The target is an N-acetyltransferase from Amnibacterium.

Target sequence: MTEISVEHDAEHDRYVALLEGEPIGELVYRDTAEGRVFTHSGIVPEHEHHGYGTQMVRAGLDDTRQAGIRPIGQCPMVRNFLAEHPDYARPLER

Starting nanobody, numbered sequentially along the chain: QVQLVESGGGSVQAGGSLRLSCVASGDTSSIYAMGWFRQAPGKEREGVAALSLVTGYAYYADSVKGRFTVSLDNAKNTVYLQMNSLKPEDTALYYCAAATRFPLNYNDPKSYDYWGQGTQVTVSA

Predicted complex (target, then binder):
């Protein structure tokens, strides 16, 4: 199974999924006093159903939690991930 | 092949509004993003607003944030740019662009493969 890399594009408040160097998706957020709200997400149609969306979400949530920020799922992909992995809803504080 | 046709440009006084349209035709199923760019005389083309067709997220240049809104009518393959509170510095030739690869930078013209011919917006003081 080919894995993606995920880059944090902090300038544009998003994480970008790359497959062999080609960008294939993004996970967009808005930082608030309550936490990092993930508002939009998607993988281009030709690369759907290969687990890339889950890999992207996991990487984005890992980075968010390591920064001590509470992840909040608004878009369906993150909401579904957090429902299946409730430990991810808590920051790795301090 | 994708063809893009802009419309809705014109002259308006400062404080006014205009709505630009961009109709996409051809092989539109592979378009991942549509963007609006503008170019004033003697200046480089700059990104104004863009919409991801993959995620639905909209990007705006700082200079237009809060004044301009980009939206999509999927049924008509049409992207709109609603331009409110127009200023003389918004005067430019406005271009619609389409990306058939996922953009790394929605404001970068190099991310876009297809371009319209432009529609002129002129804002008088």

All structures and outcomes here are computed predictions, and none has been checked by experiment.

The first candidate makes two swaps in the nanobody, G56E in CDR2 and L104I in CDR3, and by the model it is about as likely to bind as the start. Position 56 only grazes the target's H40 with either residue. I104 keeps the backbone hydrogen bond to target R14 but gives up leucine's contact with P23. Nearby contacts shuffle: binder P103 picks up target P23, binder N105 bonds to R14, binder T55 trades its bond to target E26 for contact with H40, and binder Y106 stops resting against E26. These gains and losses may cancel out. The starting design remains the incumbent, the best so far and the base for the next swap.

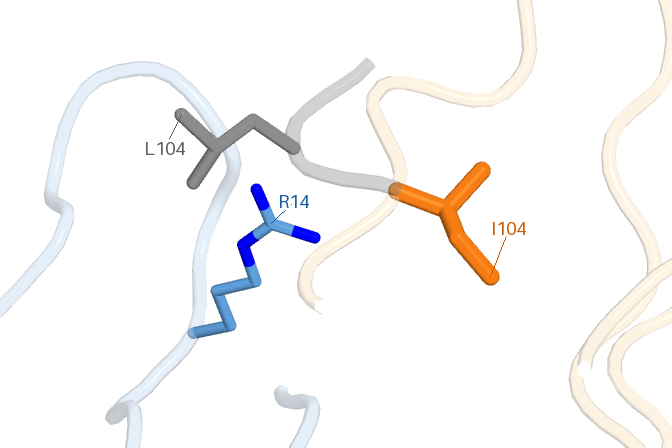
L104I beside target R14, with the old binder laid onto the new pose, the old side chain gray, the new one orange and the target blue. Only one of the repeated predictions is pictured each time, with dashes for its possible hydrogen bonds; some don't hold up in repeat predictions, and the text doesn't count them.

Combining T55L in CDR2 with L104Q gives a far poorer predicted binder. In the incumbent, T55 hydrogen-bonds to target E26 and fits against E26, S41 and G42. Leucine has no hydroxyl and needs more room, which could be the trouble. However, the model cannot place this candidate reliably, so there are no new contacts to interpret, and the pair alone doesn't show which swap is responsible.

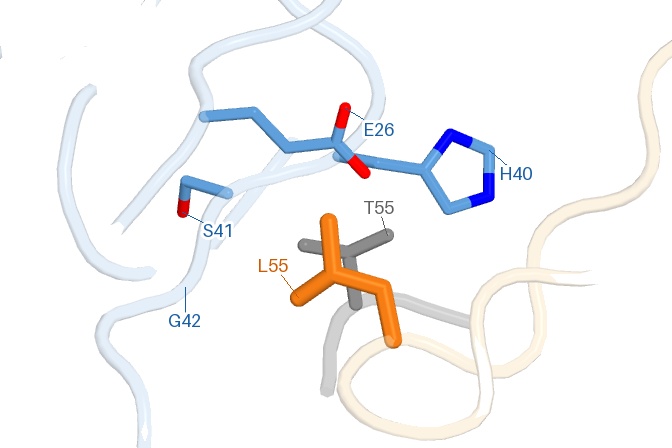
T55L with target E26, H40, S41 and G42.

With S52R alone, in CDR2, the nanobody is predicted to bind much more weakly. The small serine only skims target E26, while arginine forms a salt bridge with it. That also brings its positive charge close to the target's R14. Repulsion, perhaps along with the extra bulk, seems to outweigh the new ion pair, so check an acidic residue's neighbours before pointing an arginine at it.

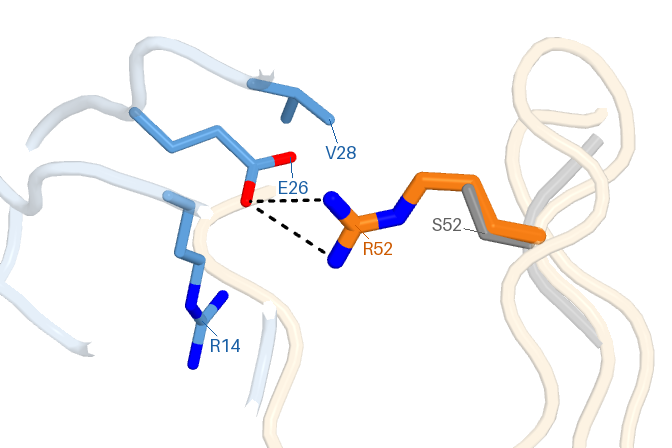
S52R near target R14, E26 and V28, with the old binder superimposed on the new pose.

T55H is expected to hurt badly. Histidine still hydrogen-bonds to target E26 and lies against E26 and S41, but it touches H40 in place of G42, and the binder's neighbouring V54 loses contact with target I43. Since the hydrogen bond survives, shape is the likelier problem: a ring may keep CDR2 from settling against this strand as it does with threonine.

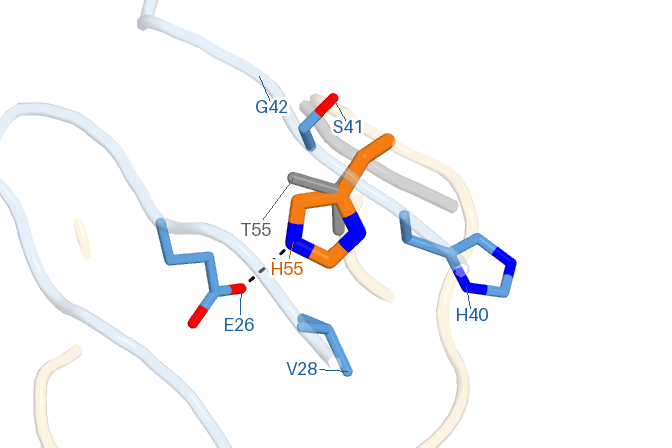
T55H among target E26, V28, H40, S41 and G42.

The next candidate pairs S52R with Y106N in CDR3, and the model finds it far less likely to bind. The swap at 106 removes a tyrosine that both leans on target E26 and hydrogen-bonds to it. No trustworthy bound arrangement emerges to show what the new residues do. S52R is already very damaging alone, so all this says about asparagine is that it doesn't rescue the arginine.

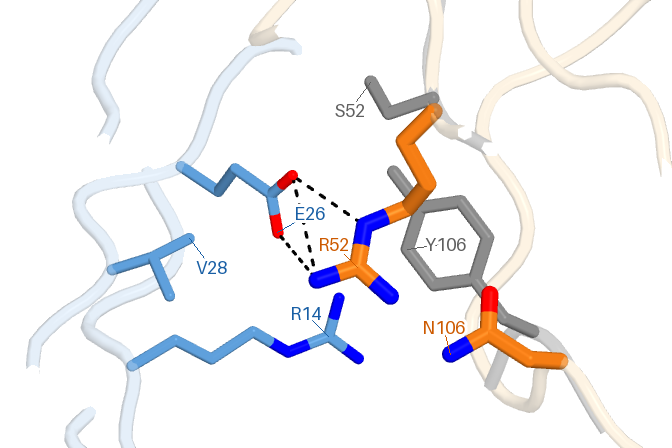
S52R and Y106N with target R14, E26 and V28.

V54F, in CDR2, is expected to reduce affinity. Valine sits against target G42, I43 and V44, and phenylalanine covers the same stretch without reaching anything new. The contacts don't explain the drop, though a compact, branched side chain may simply fit this surface better than a large ring.

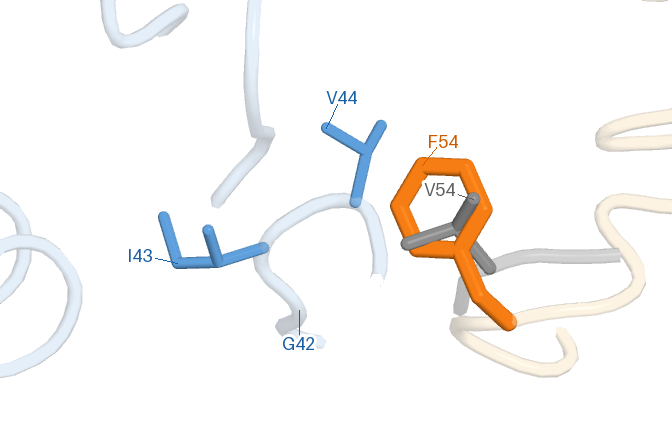
V54F against target G42, I43 and V44.

In CDR1, Y32T leaves predicted binding about where it was. The tyrosine lies over target V44 and P45, whereas the shorter threonine only just reaches V44. Losing that contact costs nothing obvious, which suggests that the ring contributes little here. The incumbent keeps its tyrosine.

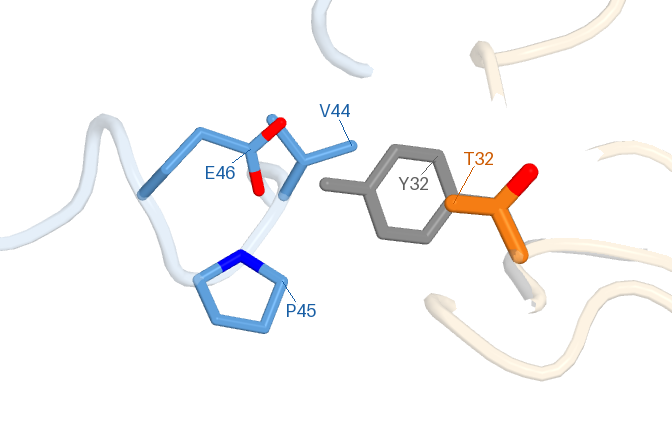
Y32T beside target V44, P45 and E46.

Y57H in CDR2, together with L104Q, makes neither a better nor a poorer predicted binder, and neither swap is kept. Histidine takes over tyrosine's place against target V28 and H40. Glutamine preserves both the backbone bond to target R14 and the contact with P23. Because L104Q is tolerated here, T55L becomes the likelier cause of the earlier T55L/L104Q result.

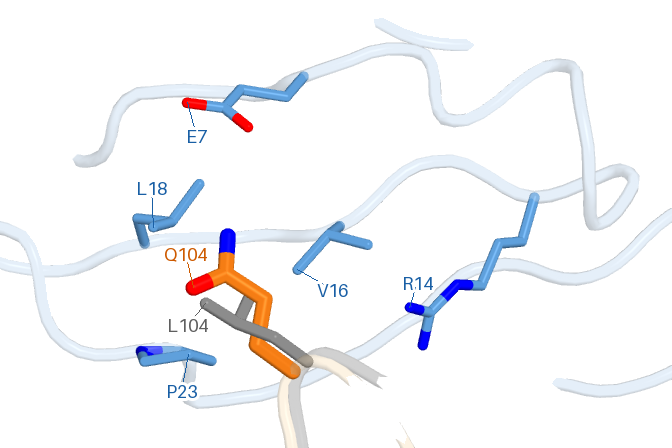
L104Q with target E7, R14, V16, L18 and P23.

Y106E is expected to have little net effect on affinity, so the incumbent stands. Tyrosine's interactions with target E26 give way to a salt bridge with target R14, and the binder's Y59 gains a hydrogen bond to R14 too. But the new carboxylate sits near the negative E26. As with S52R, a charge that attracts one member of the R14/E26 pair faces repulsion from the other, and here the effects appear to balance.

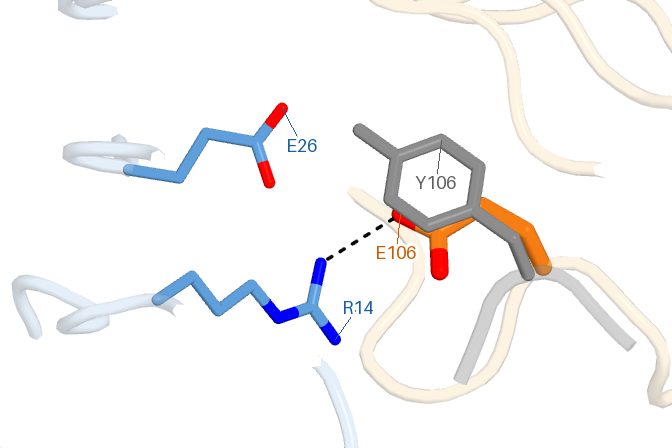
Y106E near target R14 and E26.

The L104R candidate is predicted to bind more tightly and becomes the incumbent. Arginine makes the same backbone bond to target R14 and the same contact with P23 as leucine, so direct contacts don't account for the gain. One possibility is longer-range attraction to acidic target residues in the area, such as E7.

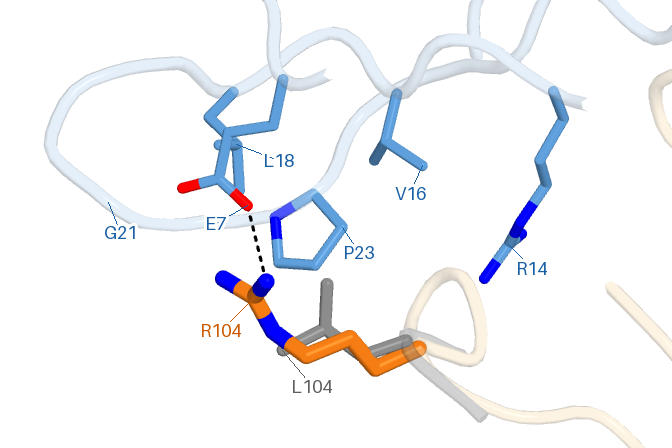
L104R with target E7, R14, V16, L18, G21 and P23.

On that background, Y106P is expected to enhance affinity, and it is carried forward. Proline gives up tyrosine's hydrogen bond to target E26 and rests against H12 in a target loop. CDR2 then takes over: the binder's S52 and Y59 both hydrogen-bond to E26, and Y59 also meets H12, although binder T55 loses touch with target G42. Removing the bulky tyrosine plausibly lets these other hydroxyls reach the glutamate, and proline may also stiffen CDR3.

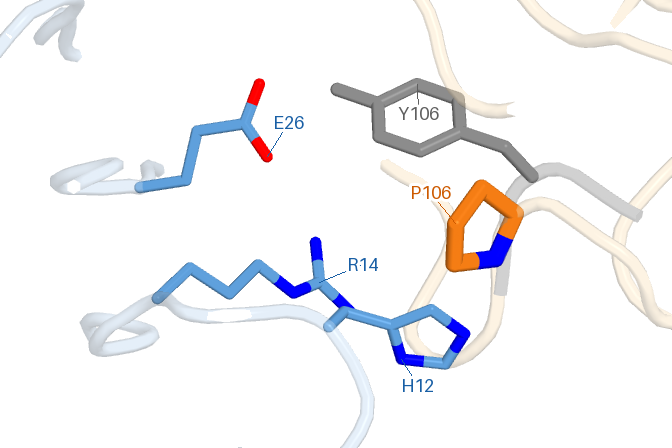
Y106P beside target H12, R14 and E26.

Y32R in CDR1 plus F102L in CDR3 yields a better predicted binder, and both swaps enter the incumbent. By now Y32 has a hydrogen bond to target E46; arginine turns this into a salt bridge while still lying along V44 and P45. L102 keeps phenylalanine's footprint on the target strand from P23 to E26 but no longer reaches V44. The binder's R101 also gains contact with target E22. The salt bridge is an appealing explanation, but the swaps come together and neither can claim the credit alone.

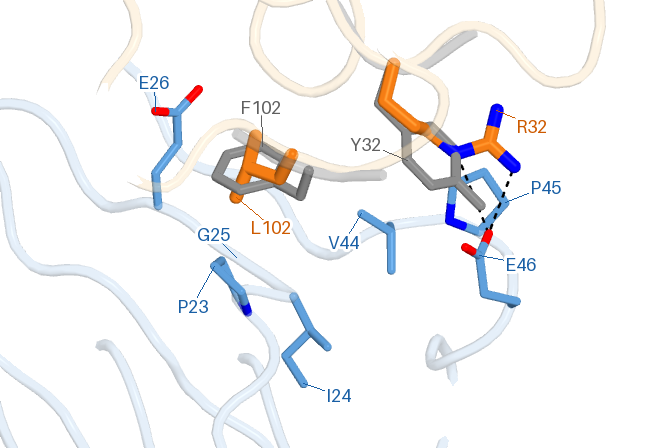
F102L and Y32R with target P23 to E26 and V44 to E46.

Making Y59Q in CDR2 along with the reversal L102F leaves the nanobody less likely to bind, by the model. Y59 lies against target H12 and R14 and bonds to E26, whereas glutamine hardly reaches H12 or R14 and makes no such bond. F102 regains target V44 and binder T55 regains G42. Meanwhile, binder S52 loses its bond to E26, and binder R101 loses its contact and salt bridge with target E22. Either swap could contribute, and both are dropped.

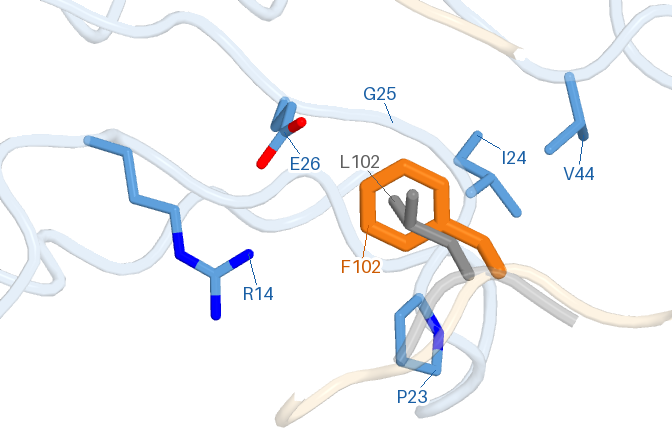
L102F with target R14, P23 to E26, and V44.

Y59I by itself is predicted to weaken binding. Isoleucine keeps the contact with target H12 but loses both the contact with R14 and the hydrogen bond to E26. This isolates position 59 and suggests that hydrophobic bulk is not enough. Tyrosine's reach and hydroxyl probably both matter, which also fits the glutamine result.

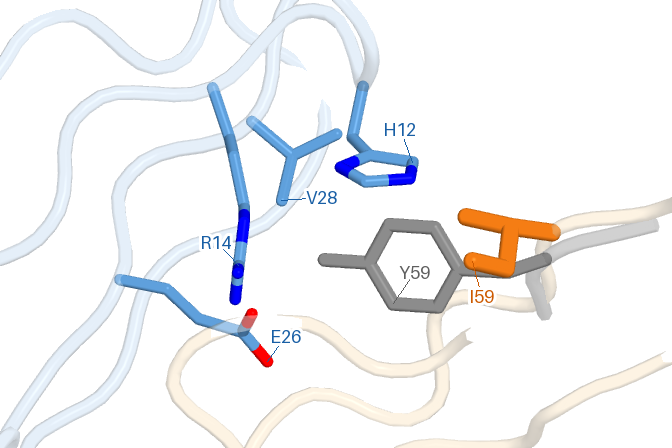
Y59I near target H12, R14, E26 and V28.

The R104H candidate is about as likely to bind as the incumbent, by the model, and isn't adopted. In the current complex, R104 has acquired a salt bridge to target E7 and a contact with L18. Histidine loses these but retains the backbone bond to R14 and the contact with P23. Arginine's extra interactions therefore seem to add little, perhaps because an ion pair has to repay the cost of shedding water.

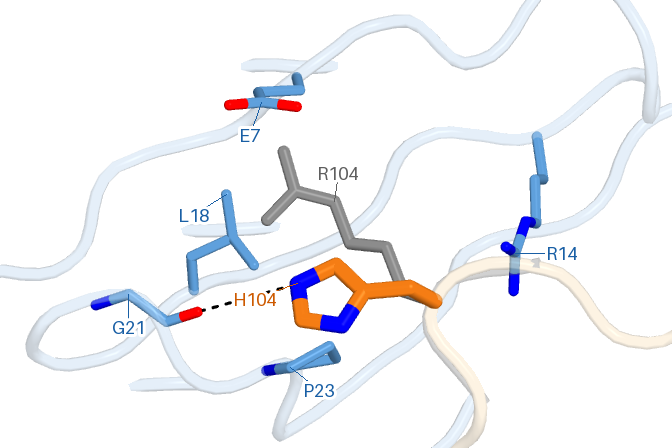
R104H with target E7, R14, L18, G21 and P23.

A large loss of affinity is expected from Y57L. Leucine touches target V28 and H40 just as tyrosine does, so the identity of the partners offers no explanation. Histidine is tolerated here in the earlier Y57H/L104Q candidate, albeit on a different background. A reasonable inference is that this spot favors a flat aromatic ring, which can lie against H40 in a way that branched leucine cannot.

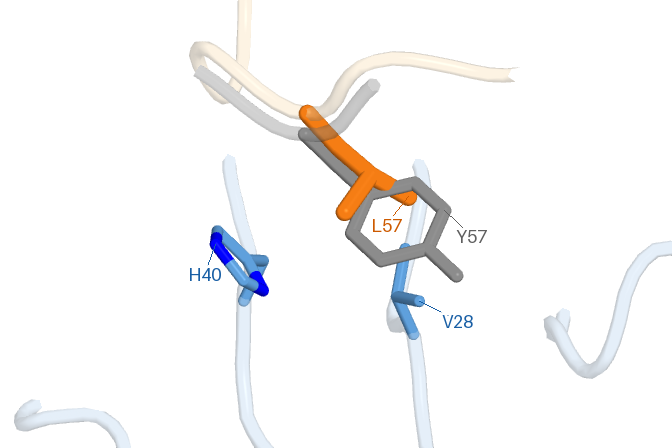
Y57L against target V28 and H40.

G56D with the reversal R104L is expected neither to help nor to hurt, leaving the incumbent in place. Aspartate, like glycine, is only marginally in contact with target H40. Leucine gives up target E7 and L18 while holding on to P23 and the backbone bond to R14. Given the earlier gain from L104R, either arginine matters less on this background or D56 offsets its loss. The R104H result leans toward the first reading.

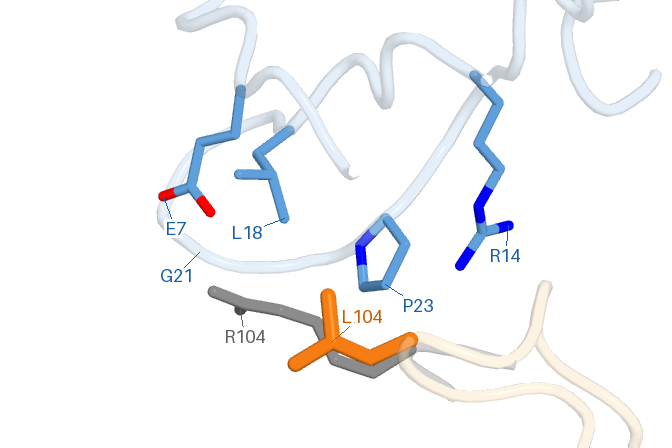
R104L with target E7, R14, L18, G21 and P23.

The best design overall carries Y32R, F102L, L104R and Y106P. It is a far better predicted binder than the start, and its interface is modelled with confidence.

Final sequence: QVQLVESGGGSVQAGGSLRLSCVASGDTSSIRAMGWFRQAPGKEREGVAALSLVTGYAYYADSVKGRFTVSLDNAKNTVYLQMNSLKPEDTALYYCAAATRLPRNPNDPKSYDYWGQGTQVTVSA

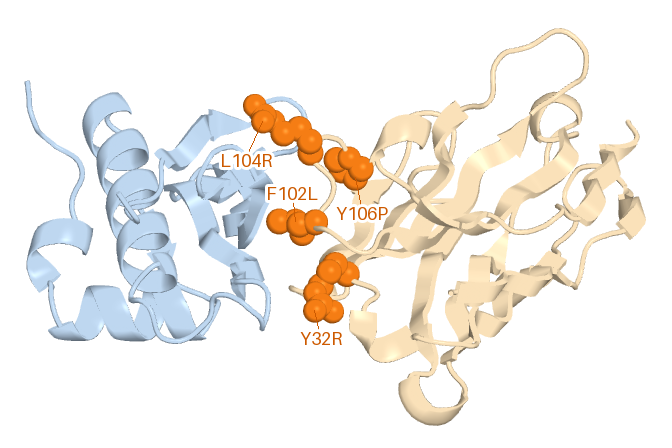
The whole final complex, with the target pale blue, the binder pale orange and the side chains that differ from the start as orange spheres.

For this target, the predictions favor surrounding its E26 with neutral hydrogen-bond donors, here the binder's S52, T55 and Y59. Keep 52 and 55 small, and keep tyrosine at 59, where it also covers target H12 and R14. Proline at binder position 106 sits against those same residues and appears to make room for this network. Elsewhere in CDR2, the model prefers compact valine at 54 against target G42 to V44, and an aromatic ring at 57 against V28 and H40.

Around that core, the favored design pairs binder arginines with target glutamates: R32 with E46, R101 with E22 and R104 with E7. The support for R32 comes jointly with L102, which lies along target P23 to E26, and R101 is never varied. Position 104 is permissive, since its backbone bond to R14 survives in every reliably modelled variant, and arginine helps early but looks replaceable later. Acidic residues at binder position 56, tried only in paired swaps, show no clear benefit.

The predictions argue against arginine at 52, larger side chains at 54 and 55, leucine in place of the ring at 57, and giving up the tyrosine at 59. Be wary of placing a charge beside the target's R14/E26 pair, where a salt bridge to one can bring repulsion from the other.